Engineer: The target is a bacterial polymerase beta nucleotidyltransferase domain-containing protein.

Target sequence: MKLLSVNEREKILKDELSRIIDIIKNEYRPDKIILFGSLASGRIHEWSDVDLLIVKNTEKRPVDRIMEICRLVHPKVGIDLFVYTPAEYEILVKEKFSLIMDILSKGRVLYEKRN

Starting minibinder: MSEELAERVAEAVREELSKDIAEYFRRLFEENGGAEGFRRGFAMLKEAFFEAGFSFEEVRELRSLDDEELAERVEEALDEILA

This is the structural model for those sequences.
Amino acid sequence: MKLLSVNEREKILKDELSRIIDIIKNEYRPDKIILFGSLASGRIHEWSDVDLLIVKNTEKRPVDRIMEICRLVHPKVGIDLFVYTPAEYEILVKEKFSLIMDILSKGRVLYEKRN
Amino acid sequence: MSEELAERVAEAVREELSKDIAEYFRRLFEENGGAEGFRRGFAMLKEAFFEAGFSFEEVRELRSLDDEELAERVEEALDEILA
């Protein structure tokens, strides 16, 4: 078993994040991408993943939205994705759903499409 | 992880994932091993769990488990979809 140092893990995650964001921006074309979790907080550990919230208008089931992104990026690290339509996102924010409020307070907006 | 929870996980996989998604997931396991495949595919699994009626708290706990048995049960369920 090969253990990576926290610094080596952080570099891998940041490089993968950069690759993934470029693909998502250019090929999936969402309204918004928010980074959350350990990469946003900076508390990297050996098992840290890439965690993203993506806002995109779509008619697909949630699992199919995620599959579409995974086929485009083919992640090379652990990844968690929440993909909401603008309407779903607005409802979650309005209702102050705890997960979304935590992401908004501790996350970092990496991309937002201009009007 | 309890046997009851493990069976709910396996059932969610069997009921909610299409063959296309199962094939993608199988390749994740083949390329990366069970634990890492589980991590890379968790985003799709959690949506299957939600469709199967898992609460957010149950899904969050499943994400935090480093449980080889869980990955094995997911892999078995994927095999059944693809059989």

Analyst: All structures and binding outcomes here are computed predictions, with no measured affinities behind them.

Engineer: How does E16N+A43L in the binder change affinity for the target?

Analyst: It probably lowers it sharply, and no reliable complex emerges. Binder Glu16 only grazes target Arg61, but Ala43, in the binder's third helix, nestles against target Ile66, Asp80 and Leu81. Leucine may be too bulky there, though the pair prevents assigning blame.

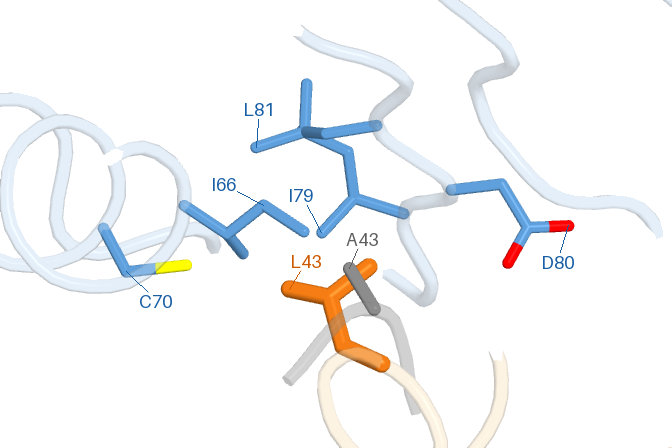
A43L beside target Ile66, Asp80 and Leu81, with the old side chain gray, the new one orange and target residues blue. These views use one predicted model apiece and draw its polar contacts as dashes; the text goes by what most predictions agree on, which may be fewer bonds.

Engineer: Claim: Y24A+E36Y binds better than the parent, our best design so far. Agree or disagree?

Analyst: Disagree; predicted binding is far worse, with no dependable pose. Binder Tyr24, in the second helix, rests on target Met67, Cys70 and His74, hydrogen bonding to His74 and the Cys70 backbone. Alanine removes the ring, a plausible cost, while tyrosine adds bulk at peripheral binder position 36.

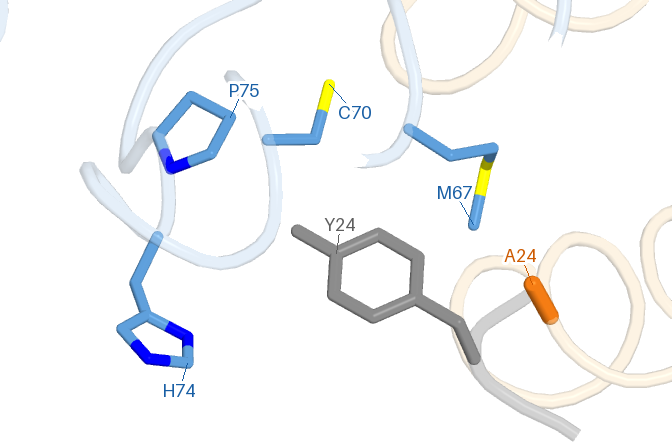
Y24A near target Met67, Cys70 and His74.

Engineer: Is E31W+R39N affinity-enhancing, affinity-reducing or affinity-neutral?

Analyst: Strongly affinity-reducing in the prediction, with no clear docking. Binder Glu31 only skims target His74, and Arg39 skims target Asp49, Gly78 and Ile79. Such faint contacts don't explain the loss.

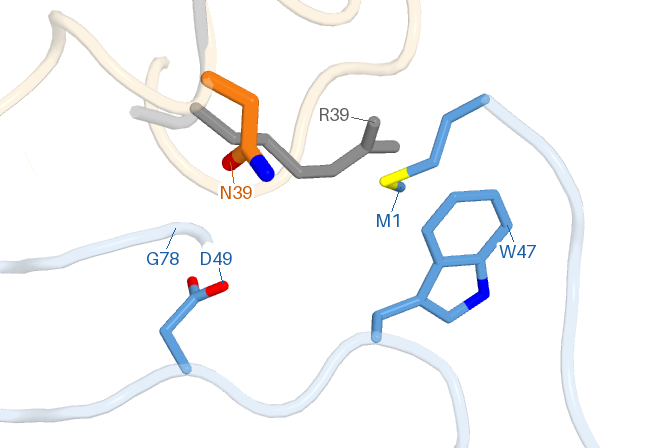
R39N near target Trp47, Asp49 and Gly78.

Engineer: How would binding shift with Y24F+F56L?

Analyst: It would likely weaken greatly, and the pose becomes uncertain. Phenylalanine keeps binder Tyr24's ring without its hydroxyl, while leucine shrinks Phe56, which leans on target Leu99 from the binder's fourth helix. Either replacement could be responsible.

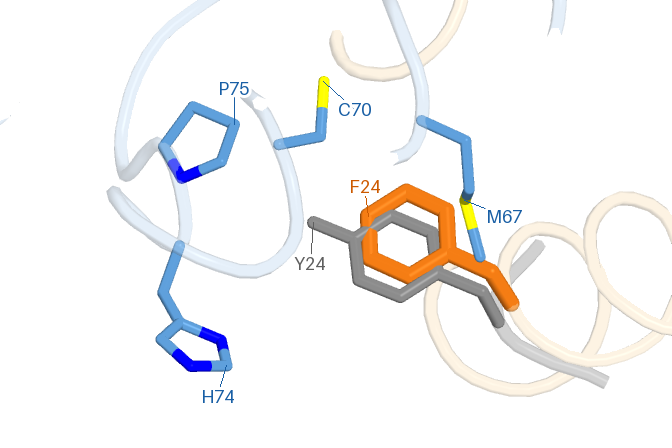
Y24F near target Met67, Cys70 and His74.

Engineer: Does E16V+K46R leave binding intact?

Analyst: Yes, and it is predicted to improve it, so this variant becomes the parent. Binder Arg46 keeps lysine's salt bridge to target Asp80, hydrogen bond to the Leu81 backbone and contact with Phe82. Binder Val16, in the first helix, gains a backbone hydrogen bond to target Arg61, and binder Glu51 now lies against that arginine. Better engagement of Arg61 may outweigh some packing lost at target Val63 and Asp80.

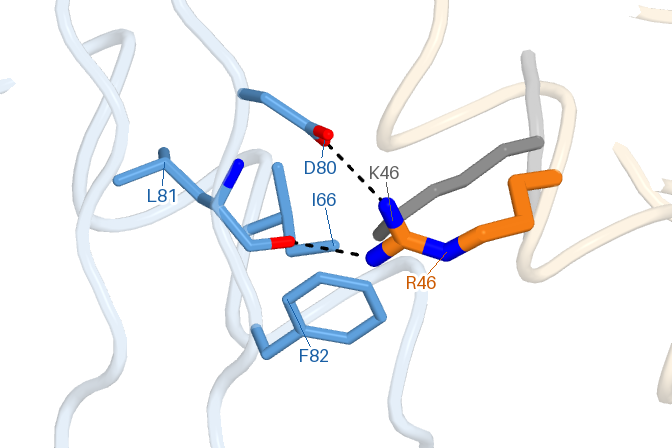
K46R beside target Asp80, Leu81 and Phe82.

Engineer: What does R27Y+E47G do to affinity?

Analyst: It probably cuts it severely, leaving no trustworthy pose. Binder Arg27 hardly reaches target His74, but Glu47 lies across target Pro62, Val63 and Ile66. Glycine removes that side chain and tends to destabilise helices, making it the likelier culprit.

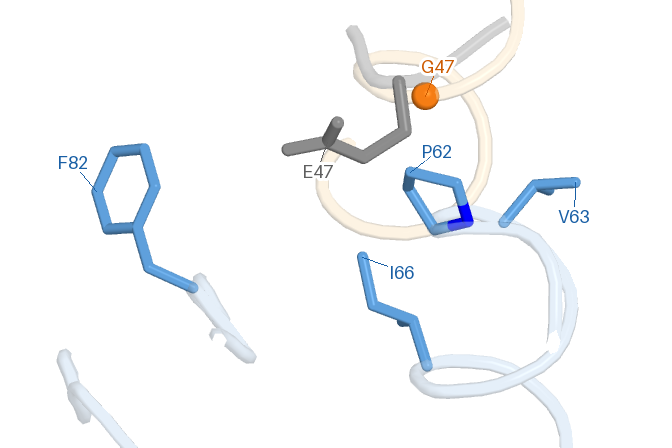
E47G near target Pro62, Val63 and Ile66.

Engineer: Suppose I claim V16A+E51F beats the parent. Do you agree?

Analyst: No, it is expected to bind much worse. Binder Ala16 retains the backbone hydrogen bond to target Arg61. Binder Glu51, however, both lies against Arg61 and forms a salt bridge with it, whereas phenylalanine scarcely reaches it. That suggests the charge pairing matters.

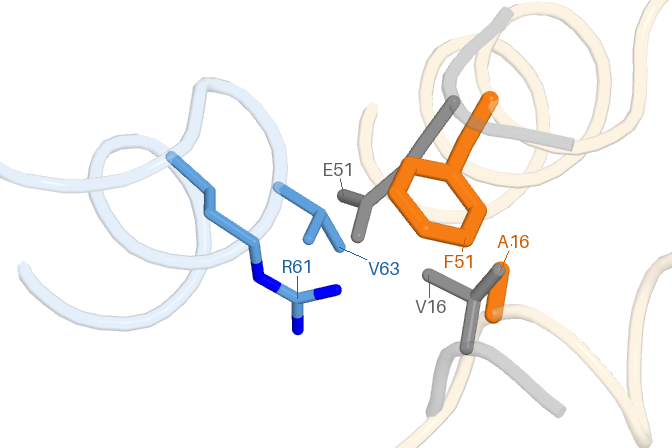
V16A+E51F near target Arg61 and Val63.

Engineer: How would you categorise R46L+E47K?

Analyst: As heavily affinity-reducing in the prediction, with no settled complex. Leucine at binder position 46 cannot pair with target Asp80 or donate a side-chain hydrogen bond to the Leu81 backbone. Lysine reverses the charge of binder Glu47, beside target Pro62 and Val63. Both could hurt.

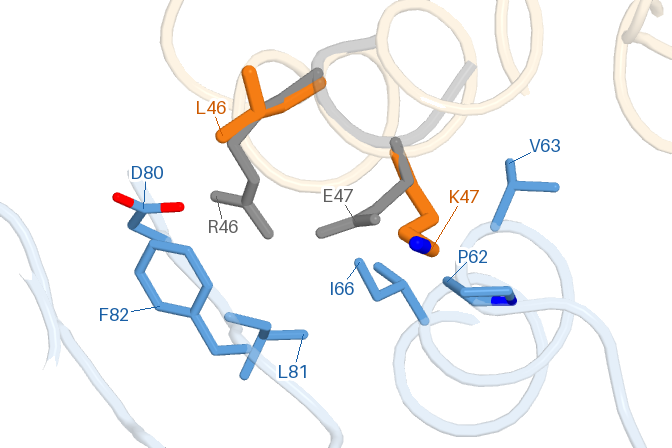
R46L+E47K overlaid on the parent's pose, near target Pro62, Val63, Asp80 and Phe82.

Engineer: How would binding respond to A43M+E51Y?

Analyst: It would likely become far weaker, without a credible pose. Methionine may crowd the spot where binder Ala43 meets target Ile66 and Leu81, and tyrosine cannot reproduce binder Glu51's salt bridge to target Arg61.

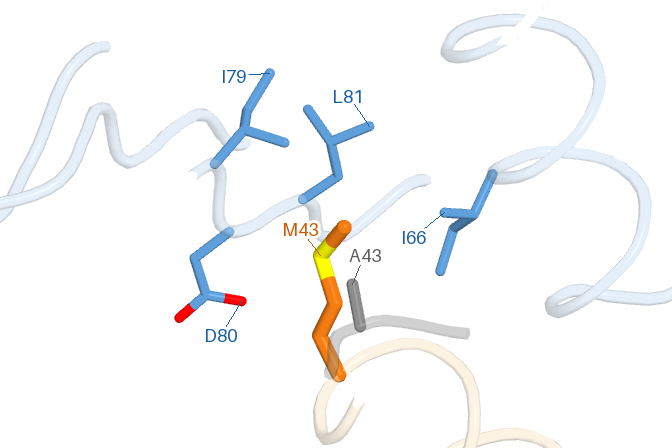
A43M beside target Ile66, Asp80 and Leu81.

Engineer: Does binding survive A43W+E47M?

Analyst: No, it is predicted to be badly impaired, with no reliable docking. Methionine could in principle replace binder Glu47 against the nonpolar target residues Pro62, Val63 and Ile66. Tryptophan in place of binder Ala43 is harder to accommodate, so I suspect crowding, although neither replacement is isolated.

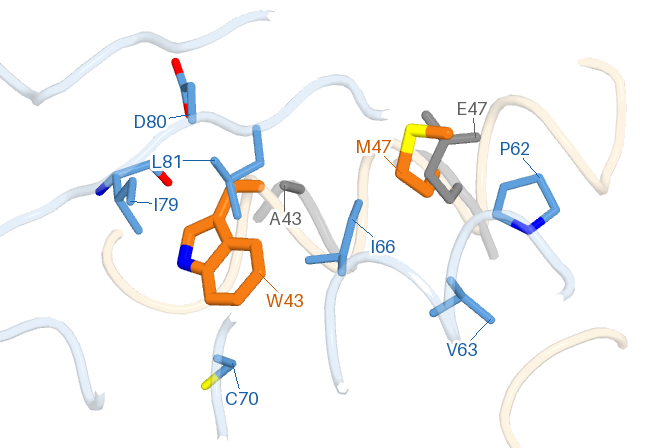
A43W+E47M near target Pro62, Val63, Ile66 and Leu81.

Engineer: How does R40K+E51I change affinity?

Analyst: It probably lowers it greatly. Binder Arg40 hydrogen bonds to the target's loop backbone at Pro75 and Lys76 and lies against Lys76 and Val77; lysine keeps only the Val77 contact. Binder Ile51 gives up target Arg61 and just brushes Val63. Binder Ile21 regains contact with target Val63, but another variant lacking the Arg61 salt bridge fares poorly.

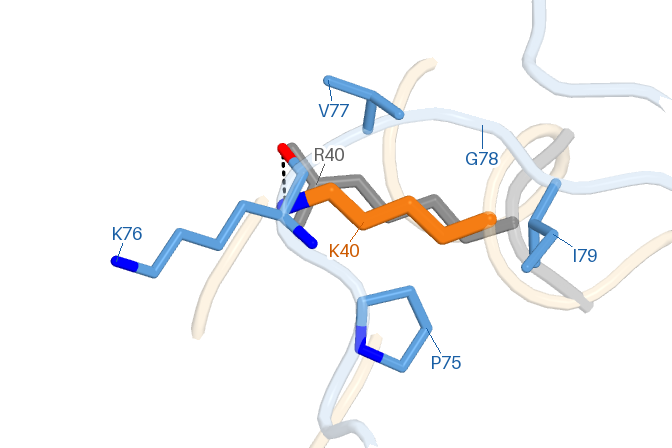
R40K beside target Pro75, Lys76 and Val77.

Engineer: Claim: E36L+R39L is the better binder. Agree?

Analyst: Disagree; it is modelled as much worse. Binder Glu36 and Arg39 lightly touch the target around Gly78, and neither leucine finds a lasting partner. Binder Arg40 also loses its hydrogen bond to target Pro75. Exposed hydrophobic side chains may be unfavourable, but these small contact changes don't account for the drop.

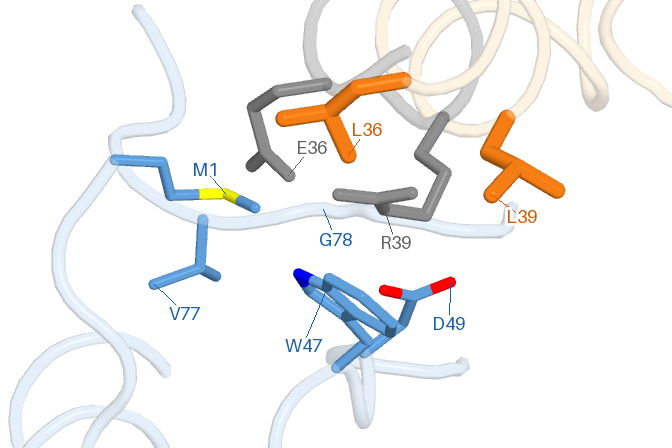
E36L+R39L near target Trp47, Val77 and Gly78.

Engineer: Is E36N+F56D enhancing, reducing or neutral?

Analyst: About affinity-neutral in the prediction, so the parent stays. Binder Asn36 loses a faint touch on target Val77 and Gly78. Binder Phe56 has no persistent target contact in this parent, nor does aspartate. Binder Arg40 loses its Pro75 hydrogen bond and Lys76 packing on the target, suggesting both are dispensable.

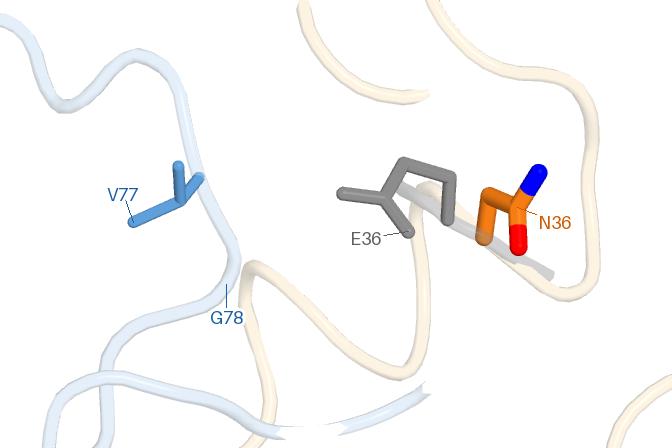
E36N near target Val77 and Gly78.

Engineer: How would binding shift if the binder took on S18T+Y24H?

Analyst: It would probably strengthen, and both replacements carry forward. Binder Thr18, in a loop, now brushes target Arg61. Binder His24 keeps tyrosine's contact with target Met67 but drops Cys70 and His74. Binder Arg40 loosens its hold on the target loop, and Glu47 leaves target Ile66. Meanwhile binder Arg39 gains a salt bridge to target Asp49, which may compensate. Tyrosine's hydrogen bonding appears unnecessary.

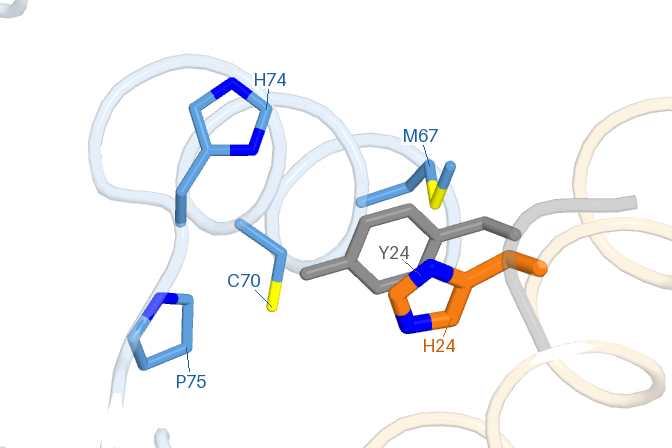
Y24H near target Met67, Cys70 and His74.

Engineer: Does R40V+A43S leave binding intact?

Analyst: No, predicted binding suffers greatly. Binder Val40 sits against target Gly78, which arginine only grazed. Binder Ser43 keeps alanine's contact with target Ile66, adds Leu81, and hydrogen bonds to Asp80 and the Ile79 and Leu81 backbones. These gains don't explain the loss. Burying a hydroxyl may be costly, or valine may suit the helix poorly.

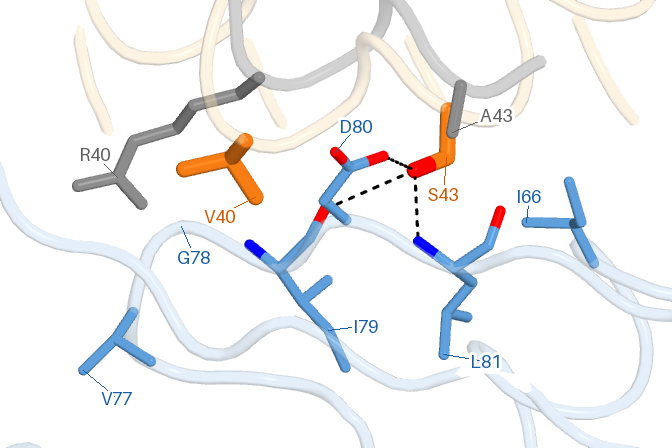
R40V+A43S near target Ile66, Gly78, Asp80 and Leu81.

Engineer: What effect does I21V+F25L have on affinity?

Analyst: It probably raises it, making this the new parent. Binder Val21 keeps isoleucine's contacts with target Val63 and Met67, and binder position 25 has no stable target contact before or after. Binder Met44 now reaches target Cys70. Trimming these second-helix side chains may let the binder settle closer, though neither earns the credit alone.

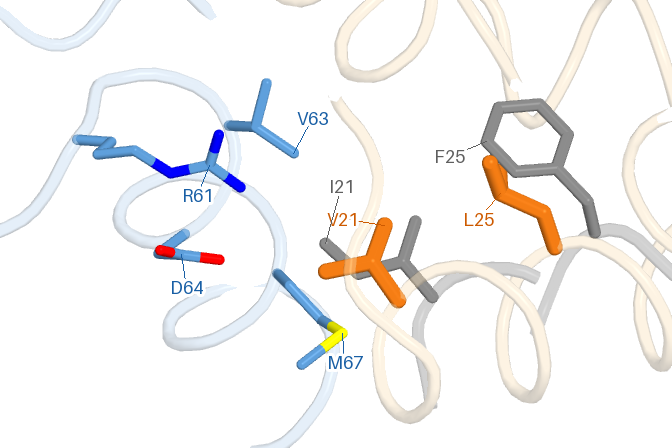
I21V+F25L near target Val63 and Met67.

Engineer: Would you agree that L17V+D20S outbinds the parent?

Analyst: No, it is computed to bind far worse. Binder Ser20 gains a hydrogen bond to target Arg71, which aspartate barely reached. But valine loses binder Leu17's light contact with target Val63, and binder Met44 leaves target Cys70. Disturbed packing may outweigh the new bond.

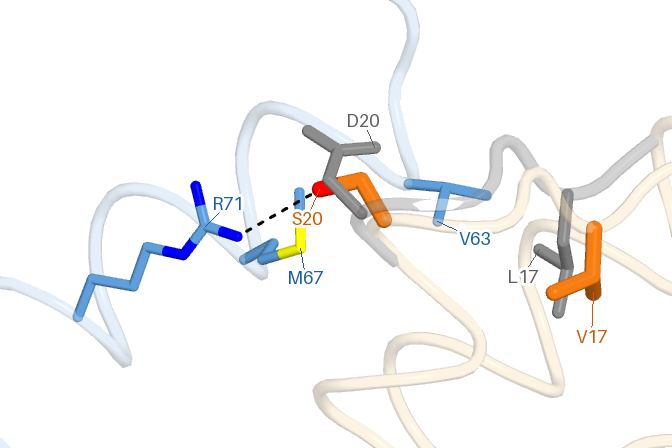
L17V+D20S near target Val63, Met67 and Arg71.

Engineer: Which category fits L17M+R46K?

Analyst: Affinity-reducing, by a large predicted margin. Binder Lys46 preserves arginine's contacts with target Asp80, Leu81 and Phe82, while Met17 loses the touch on target Val63. Binder Glu51 separates from target Arg61, and binder Asp20 approaches the like-charged target Asp64. Those shifts may outweigh new contacts from binder Arg39 and Ala43 to target Trp47 and Asp80, respectively.

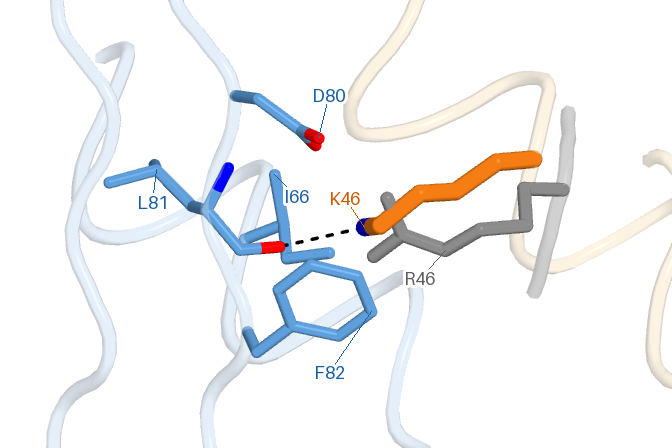
R46K beside target Asp80, Leu81 and Phe82.

Engineer: How would R46Y+R63E shift binding?

Analyst: It would likely weaken drastically, with no convincing pose. Binder Arg46 and Arg63 both form salt bridges with target Asp80. This variant removes both positive charges and introduces a negative one, plausibly turning attraction into repulsion.

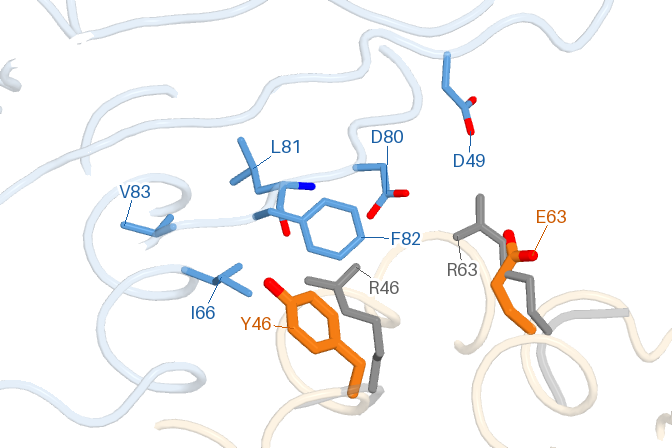
R46Y+R63E overlaid on the parent's pose, near target Asp49, Asp80 and Phe82.

Engineer: Which design is best overall?

Analyst: The one carrying E16V+S18T+I21V+Y24H+F25L+K46R. Its modelled interface is well defined, and it is predicted to bind far better than the start.

Final sequence: MSEELAERVAEAVREVLTKDVAEHLRRLFEENGGAEGFRRGFAMLREAFFEAGFSFEEVRELRSLDDEELAERVEEALDEILA

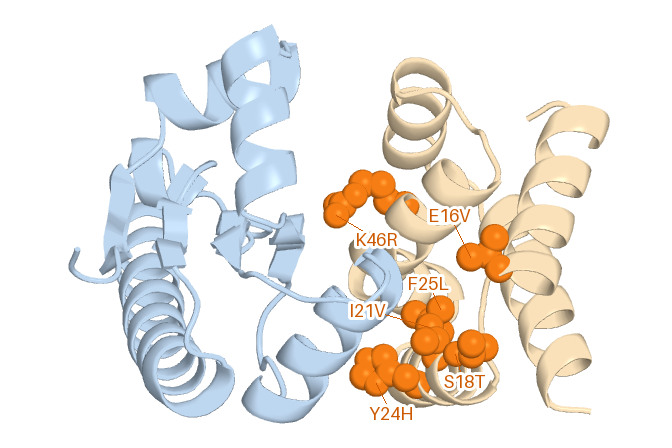
The final complex, with the target pale blue, the binder pale orange and side chains that differ from the start as orange spheres.

Engineer: What does this target want from a binder?

Analyst: The predictions favour nonpolar packing between complementary charges, although paired replacements make each position's role an inference. Against the target helix bearing Pro62, Val63, Ile66, Met67 and Cys70, they favour binder Val21, His24, Met44, a small Ala43 and the long side chain of Glu47.

On one side, target Asp80 suits positive partners, binder Arg46 and Arg63, with Arg46 also engaging the target's Leu81 backbone and Phe82. On the other, target Arg61 suits an acidic binder Glu51 and a backbone hydrogen bond from binder position 16. Binder Phe56 touches target Leu99 but appears less important.

The predictions argue against bulk or a hydroxyl at binder position 43, removing the charges at 46, 51 or 63, replacing Leu17 or Glu47, and putting leucines at peripheral positions 36 and 39. They favour preserving the snug fit and salt bridges over simply adding hydrogen bonds.